Student: An exposed phenylalanine on a strand lies at the heart of this site on a putative pre-16S rRNA nuclease from Fibrobacterota.

The target sequence is: MKYLCIDFGERRVGLAVGDSELRFAFPRETIDRQIQDLWSRLAEIVTNEKIDSFVVGMPFHPDGRKDGKNIVVEAFIEELKEHFPEKSIFTQDESYSSVQALQQTSYMSRKKKKDKGIVDRAAAAIILQNWLDGNI

The starting nanobody, numbered sequentially along its chain, is: EVQLVESGGGLVQPGGSLTLSCAASGSTFSYLEMAWYRQAPGKKRELVAGISIYGIIKYMDSVKGRFTISRDNAKNSVYLQMNSLRAEDTAVYYCAAFDLTPDGLSTYWGQGTLVTVSS

A model of the two together, with the target as the first chain:
Amino acid sequence: MKYLCIDFGERRVGLAVGDSELRFAFPRETIDRQIQDLWSRLAEIVTNEKIDSFVVGMPFHPDGRKDGKNIVVEAFIEELKEHFPEKSIFTQDESYSSVQALQQTSYMSRKKKKDKGIVDRAAAAIILQNWLDGNI
Amino acid sequence: EVQLVESGGGLVQPGGSLTLSCAASGSTFSYLEMAWYRQAPGKKRELVAGISIYGIIKYMDSVKGRFTISRDNAKNSVYLQMNSLRAEDTAVYYCAAFDLTPDGLSTYWGQGTLVTVSS
Repeated sequence: MKYLCIDFGERRVGLAVGDSELRFAFPRETIDRQIQDLWSRLAEIVTNEKIDSFVVGMPFHPDGRKDGKNIVVEAFIEELKEHFPEKSIFTQDESYSSVQALQQTSYMSRKKKKDKGIVDRAAAAIILQNWLDGNI
Repeated sequence: EVQLVESGGGLVQPGGSLTLSCAASGSTFSYLEMAWYRQAPGKKRELVAGISIYGIIKYMDSVKGRFTISRDNAKNSVYLQMNSLRAEDTAVYYCAAFDLTPDGLSTYWGQGTLVTVSS
């Protein structure tokens, strides 16, 4: 089973891939929606990587409240269902994933740090790795 | 095409240490995601440790605190330092490389190096 993890943002969307045999999540790509169409690029990735299912990062709220981030991610999930009705969509708690991504990428060269999307796709890989560890 | 050569396996007593090395050739090493897997007789191959091009490190639970993965991009090499070895660590250890391009994932495996932990 191959999984595409999506750390959704309104401007930048961080992606990671992984599978149940390798049990290791790879930072894949960051889509900047100001530069390219999100849905066209997701369709290409799903086809080329033979993605079976999605994992979408969702903020954890222990009291069950929904904030602006939750509403945006829920709306994205509904659009994702419309574009890929045959694929399963799972959610994973993304709490602290961006903090972990910043900490884990702090050793990178100055040149690599100028890639605006590295933290986004590193966060997606952390989300996917946590999901793989807990669910397969 | 990426080629991987493992070394450093051998016979060691429980509580001992070994360092595994994996030399890569045939591609730009700094773009490769690297990992160590192991396979014991009669068991499925399992992830031991992985290290991304961004320095993100993952260990399986049973080796945390005992094993350390590292990479040296100047030497095109990845290492697995194994300390406090136990009998259950006996396996063939495989180096793996993953080349993730816009077109897809290519996976490369070494031939493996045997680690035996025995009295």

How do they meet?

Tutor: Every structure and outcome we discuss is computed, not measured. That residue, target Phe26, touches binder Glu33, Phe98 and Leu105. The binder's framework covers target Leu22 and Phe24, while its CDR2 loop reaches the neighbouring helices.

Student: In the first trial, how do isoleucine 53 to phenylalanine and leucine 100 to phenylalanine affect the favourability of binding?

Tutor: It is predicted to fall sharply. No reliable pose emerges, so contacts cannot tell us whether the CDR2 edit at 53 or the CDR3 edit at 100 is responsible.

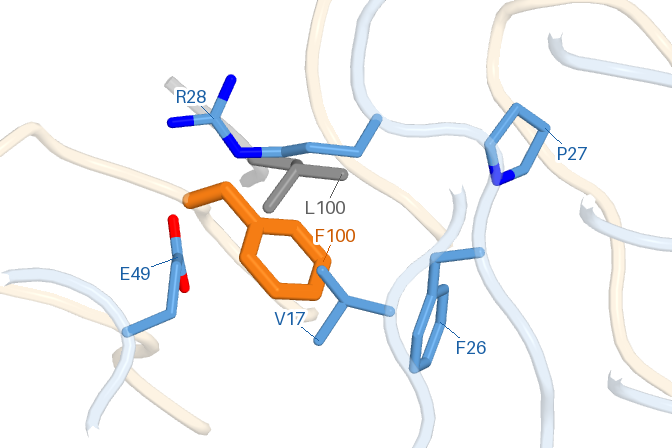
Leucine 100 to phenylalanine near target Val17 and Arg28, with the old side chain gray, the new orange and target residues blue. Here and below, any dashes link polar atoms that lie close in one sampled model; the text follows the consensus of the predictions, so the two can differ.

Student: With leucine 100 to phenylalanine alone, should we expect improvement?

Tutor: Yes, improvement is expected, and this becomes the reference, our running best. The ring keeps leucine's contacts with target Val17 and Arg28 and adds Phe26 and Glu49, apparently covering the strands more fully. That implicates binder Phe53 in the previous loss.

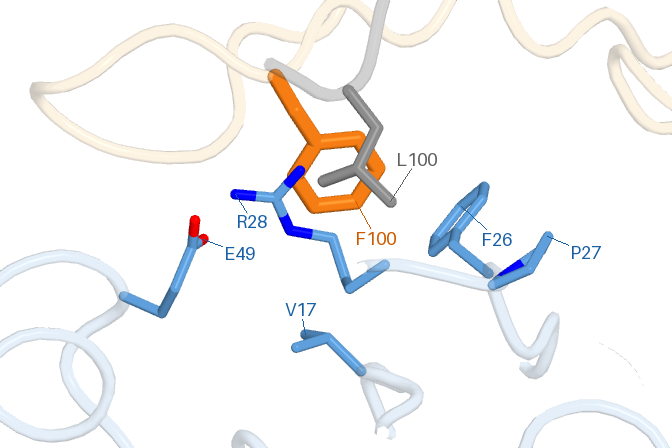
Leucine 100 to phenylalanine among target Val17, Phe26, Arg28 and Glu49.

Student: True or false: tyrosine 54 to phenylalanine with isoleucine 57 to threonine binds less tightly than the reference.

Tutor: True, far less tightly in the prediction. In CDR2, position 54 keeps its packing but loses its hydrogen bond to target Arg121, while 57 only grazes target Gln104 either way. The missing hydroxyl is the likelier cause, though it isn't isolated.

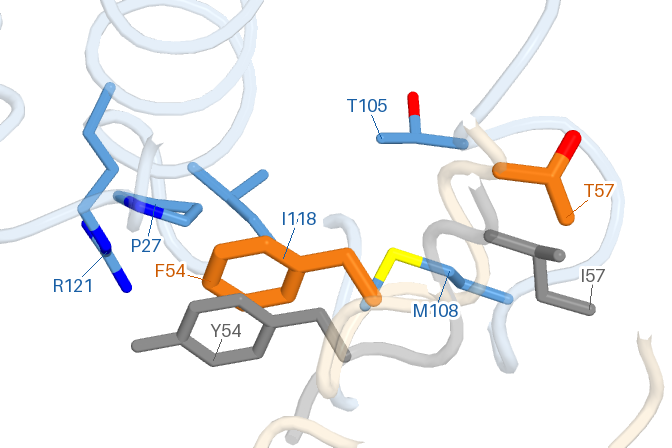
Tyrosine 54 to phenylalanine and isoleucine 57 to threonine, with target Met108, Ile118 and Arg121.

Student: Say whether glutamate 33 to leucine raises binding.

Tutor: It doesn't; predicted binding drops steeply. This CDR1 glutamate rests against target Phe26, and leucine yields no dependable pose. Perhaps the position needs polarity despite its aromatic neighbour.

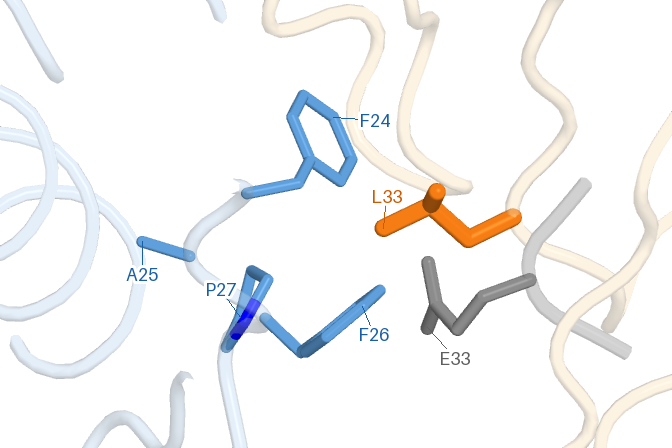
Glutamate 33 to leucine beside target Phe24, Phe26 and Pro27.

Student: Is glutamate 33 to phenylalanine with proline 102 to asparagine worth pursuing?

Tutor: No, modelled binding is far worse. Binder Phe33 touches target Pro27 as well as Phe26, but in CDR3, position 102 loses its slight touch on target Asn48 and Phe100 leaves target Glu49. Removing the acid may again be costly.

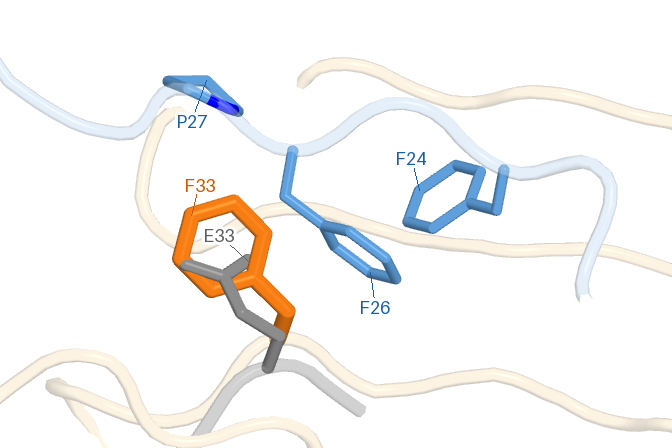
Glutamate 33 to phenylalanine beside target Phe26 and Pro27.

Student: How is binding affected by glycine 50 to aspartate, serine 52 to leucine and phenylalanine 98 to leucine?

Tutor: Its predicted strength goes far down. The original residues lie, respectively, by target Phe24, on Pro27, and across Leu22 and Phe26. The variant has no trustworthy pose, so the blame cannot be divided.

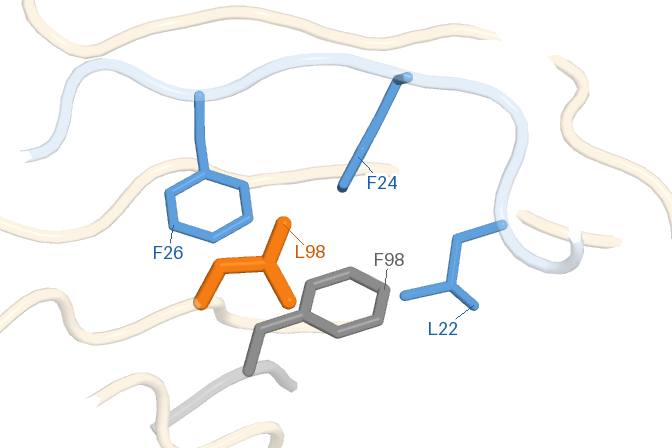
Phenylalanine 98 to leucine near target Leu22, Phe24 and Phe26.

Student: If we introduce tyrosine 31 to lysine and lysine 58 to tyrosine, should the binder improve?

Tutor: Yes, expect improvement; both edits carry forward. Position 31 makes no lasting contact either way. In CDR2, Tyr58 still lies against target Phe24 and Gln129 but gives up the salt bridge to Asp133. Elsewhere, binder Gly55 gains a backbone hydrogen bond to target Tyr107, and packing on target Phe24 grows. Neither edit can claim the credit.

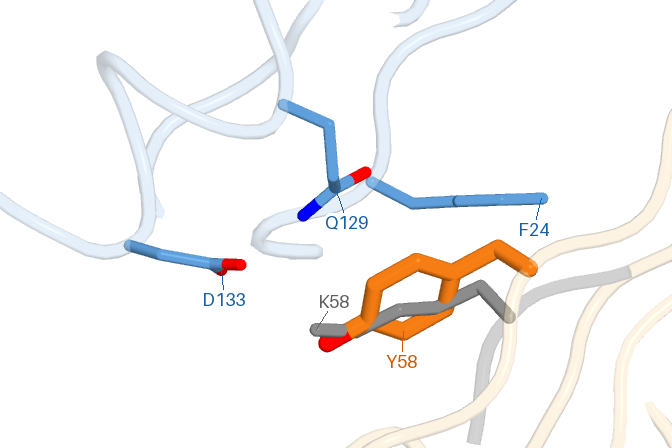
Lysine 58 to tyrosine with target Phe24, Gln129 and Asp133.

Student: True or false: combining glutamate 33 to aspartate, aspartate 99 to threonine and threonine 107 to proline weakens binding.

Tutor: False; computed binding is tighter, making this the reference. Binder Asp33 keeps the charge and the contact with target Phe26, while Thr99 and Pro107 in CDR3 have no steady partners. Binder Leu105 gains packing on target Phe26 and a backbone hydrogen bond to Glu49, so the loop may settle differently.

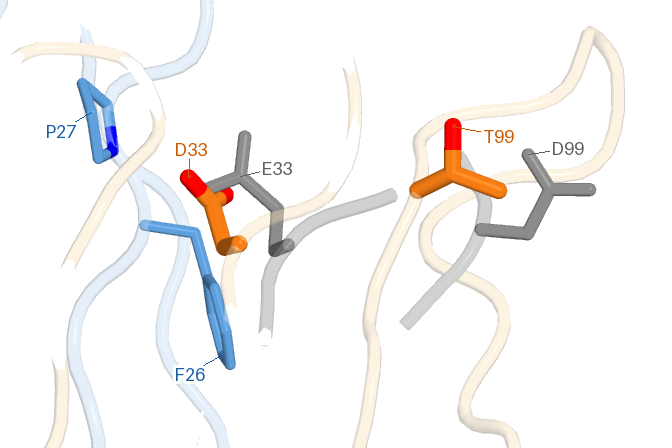
Glutamate 33 to aspartate and aspartate 99 to threonine, with target Phe26 and Pro27.

Student: Say whether glycine 50 to methionine with proline 102 to glycine raises binding.

Tutor: It doesn't; it greatly lowers predicted binding. Methionine, in CDR2, presses on target Phe24, but binder Tyr54 loses target Pro27 and its hydrogen bond to Arg121. Added bulk may displace CDR2, though the new glycine could also loosen CDR3.

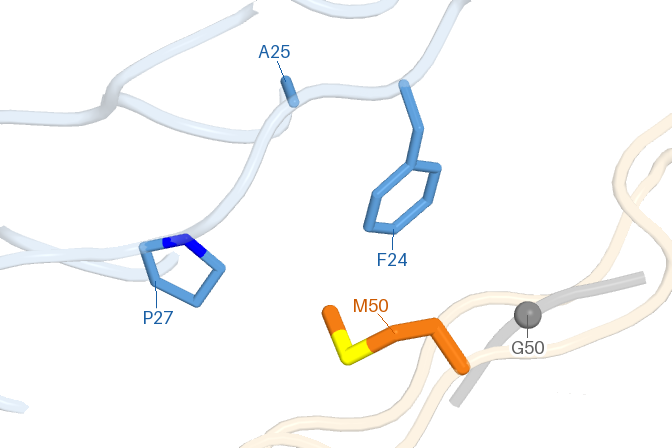
Glycine 50 to methionine near target Phe24 and Pro27.

Student: Is tyrosine 58 to threonine with phenylalanine 100 to histidine worth pursuing?

Tutor: No, it is predicted to bind worse. Threonine no longer reaches target Asp133, and histidine retains only target Arg28. A smaller, more polar ring probably suits target Val17 and Phe26 less well.

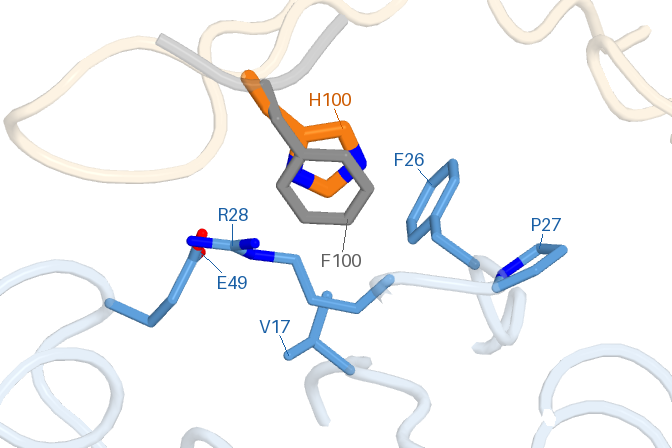
Phenylalanine 100 to histidine among target Val17, Phe26 and Arg28.

Student: What do isoleucine 57 to histidine and leucine 105 to tryptophan do to the favourability of binding?

Tutor: It goes down in the model. Histidine adds a hydrogen bond to target Gln104, and tryptophan spreads across target Val17 to Asp19. However, CDR3 loses its links to target Asn48 and Glu49, which may outweigh those gains.

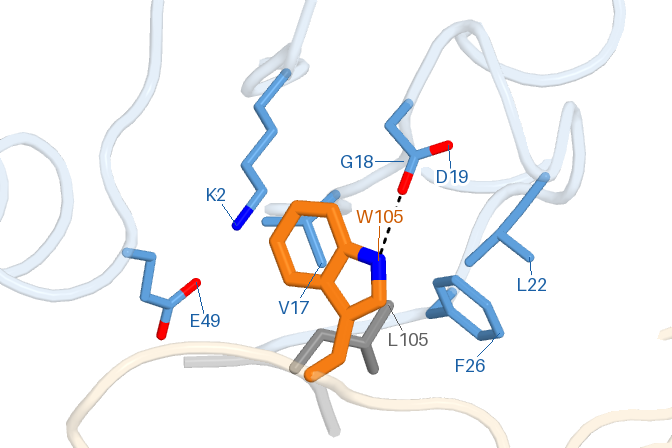
Leucine 105 to tryptophan near target Val17, Asp19, Phe26 and Glu49.

Student: Should we expect improvement from tyrosine 58 to lysine?

Tutor: No, expect no meaningful change; the reference stays. The salt bridge to target Asp133 returns, but backbone hydrogen bonds to target Gln104 and Asn48 disappear. Either side chain seems to serve.

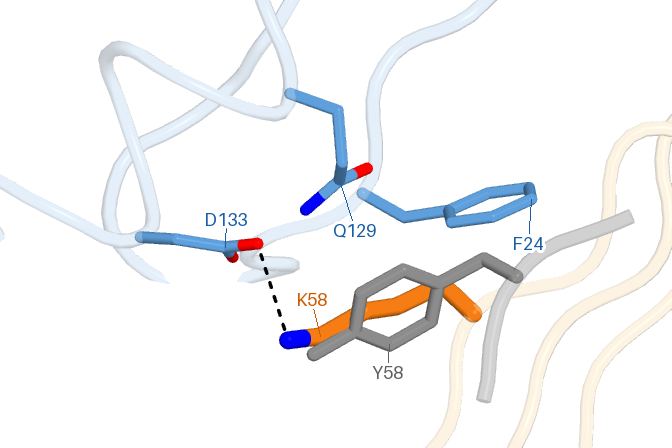
Tyrosine 58 to lysine with target Phe24, Gln129 and Asp133.

Student: True or false: serine 52 to glycine with leucine 105 to glycine binds less tightly than the reference.

Tutor: True, by a wide predicted margin. Position 52 lets go of target Pro27, and 105 of target Phe26 and Glu49. Glycine offers no side chain for packing and may make both loops floppier.

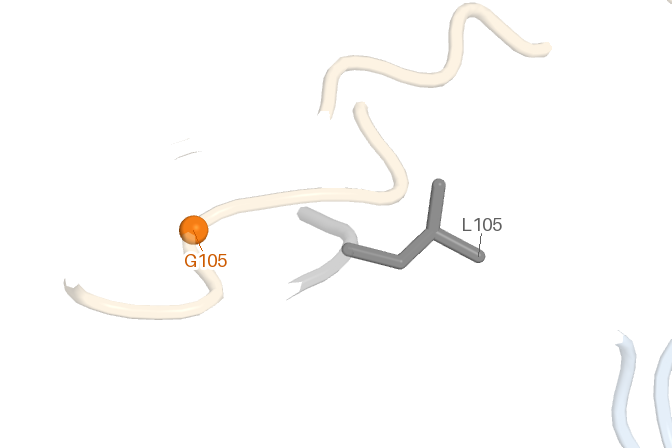
Leucine 105 to glycine, with the old binder overlaid on the new pose and no target residue near enough to draw.

Student: Say whether glycine 55 to asparagine with leucine 105 to tyrosine raises binding.

Tutor: It doesn't; computed binding is much weaker. Asparagine touches target Tyr107 without glycine's backbone hydrogen bond. The new tyrosine keeps target Phe26 but loses the bond to Glu49, and binder Phe100 slips off target Phe26. Either larger residue could be disturbing its loop.

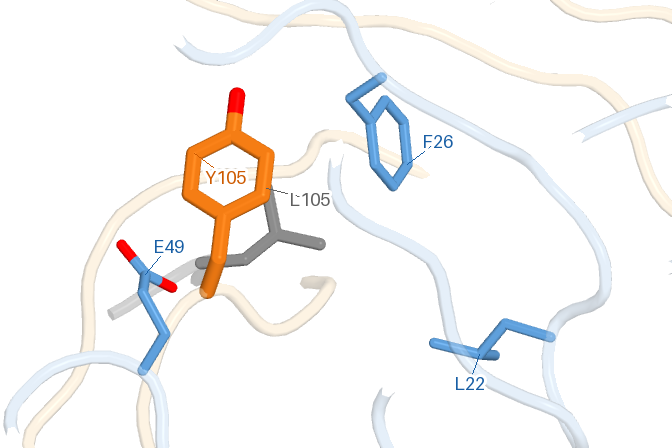
Leucine 105 to tyrosine near target Leu22, Phe26 and Glu49.

Student: Is phenylalanine 100 to aspartate worth pursuing?

Tutor: No, predicted binding is far worse. Aspartate merely brushes target Arg28 and abandons Val17, Phe26 and Glu49. An opposite charge near the arginine apparently cannot replace broad nonpolar packing.

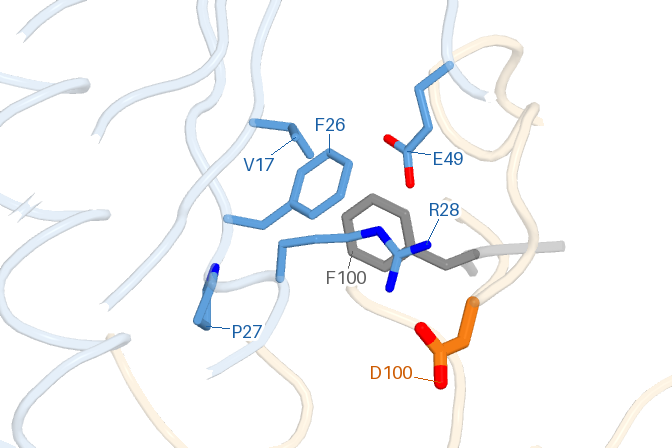
Phenylalanine 100 to aspartate among target Val17, Phe26, Arg28 and Glu49.

Student: How is binding affected by threonine 28 to aspartate and isoleucine 57 to threonine?

Tutor: It is essentially unaffected in the model, so neither is kept. Binder position 28 has no stable contact, and 57 bonds to target Gln104 through its backbone, which threonine preserves. This tolerance further implicates the hydroxyl at 54 in the earlier loss.

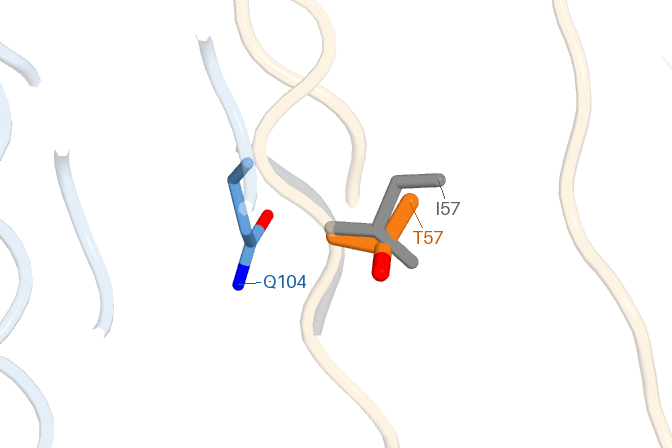
Isoleucine 57 to threonine beside target Gln104.

Student: If we introduce serine 52 to asparagine and tyrosine 58 to lysine, should the binder improve?

Tutor: Yes, improvement is expected, and this becomes the reference. Asparagine stays on target Pro27, lysine bridges to target Asp133, and binder Tyr54 gains a backbone hydrogen bond to target Tyr107. Since lysine alone changes little, asparagine probably makes the difference, perhaps in concert with it.

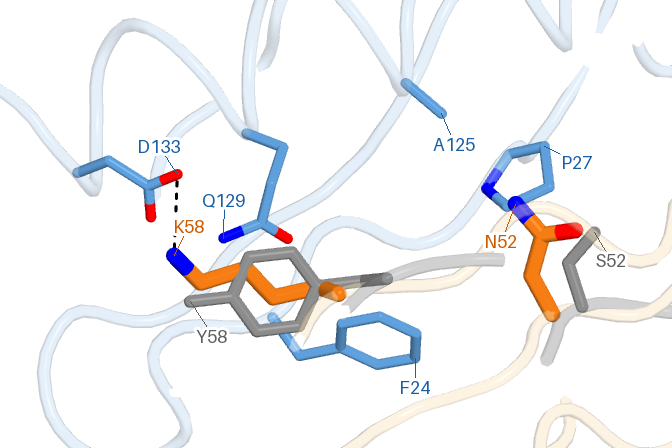
Tyrosine 58 to lysine and serine 52 to asparagine, with target Phe24, Pro27 and Asp133.

Student: Say whether glycine 50 to isoleucine raises binding.

Tutor: It doesn't; predicted binding falls sharply. Isoleucine meets target Phe24 and Phe26, where glycine only skims Phe24, but binder Tyr54 loses its bond to target Tyr107. There seems to be too little room for a side chain.

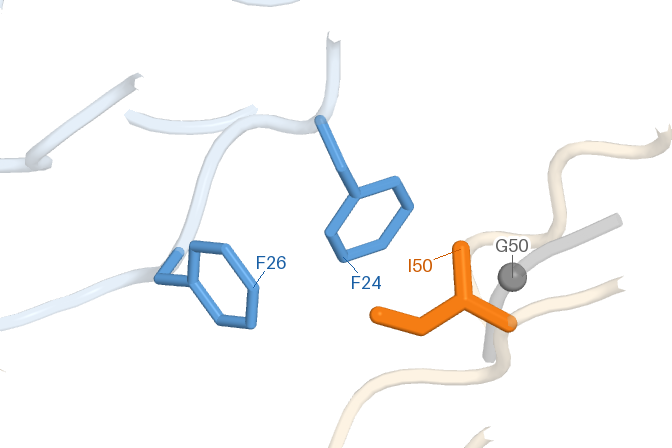
Glycine 50 to isoleucine beside target Phe24 and Phe26.

Student: Which design ranks highest overall?

Tutor: The current reference, predicted to bind far better than the start. It carries tyrosine 31 to lysine, glutamate 33 to aspartate, serine 52 to asparagine, aspartate 99 to threonine, leucine 100 to phenylalanine and threonine 107 to proline.

Its sequence is: EVQLVESGGGLVQPGGSLTLSCAASGSTFSKLDMAWYRQAPGKKRELVAGINIYGIIKYMDSVKGRFTISRDNAKNSVYLQMNSLRAEDTAVYYCAAFTFTPDGLSPYWGQGTLVTVSS

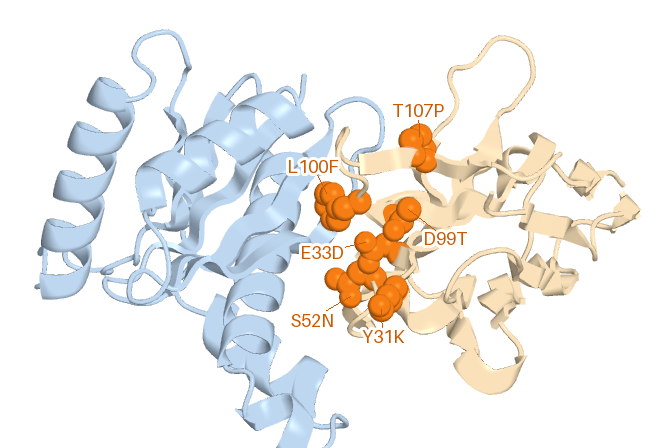
The final complex, with the target pale blue, the binder pale orange and side chains that differ from the start as orange spheres.

Student: So what does this target want from a binder?

Tutor: The predictions favor nonpolar cover around target Phe26, from binder Phe98, Phe100 and Leu105, with the clearest evidence for phenylalanine at 100. Framework Tyr37, Leu47 and Trp109 cover target Leu22 and Phe24, though no trial varies them. Toward the helices, the models favor tyrosine at 54, hydrogen bonding to target Arg121, and lysine or tyrosine at 58. They also prefer an acid at 33 and, alongside binder Lys58, asparagine at 52.

They argue against bulk at 50, hydrophobic residues at 33, aspartate at 100 and probably phenylalanine at 53. Glycine and aromatics at 105 also fare poorly, though only paired edits test them. Extra contact seems to help little when it costs the loops their existing hold.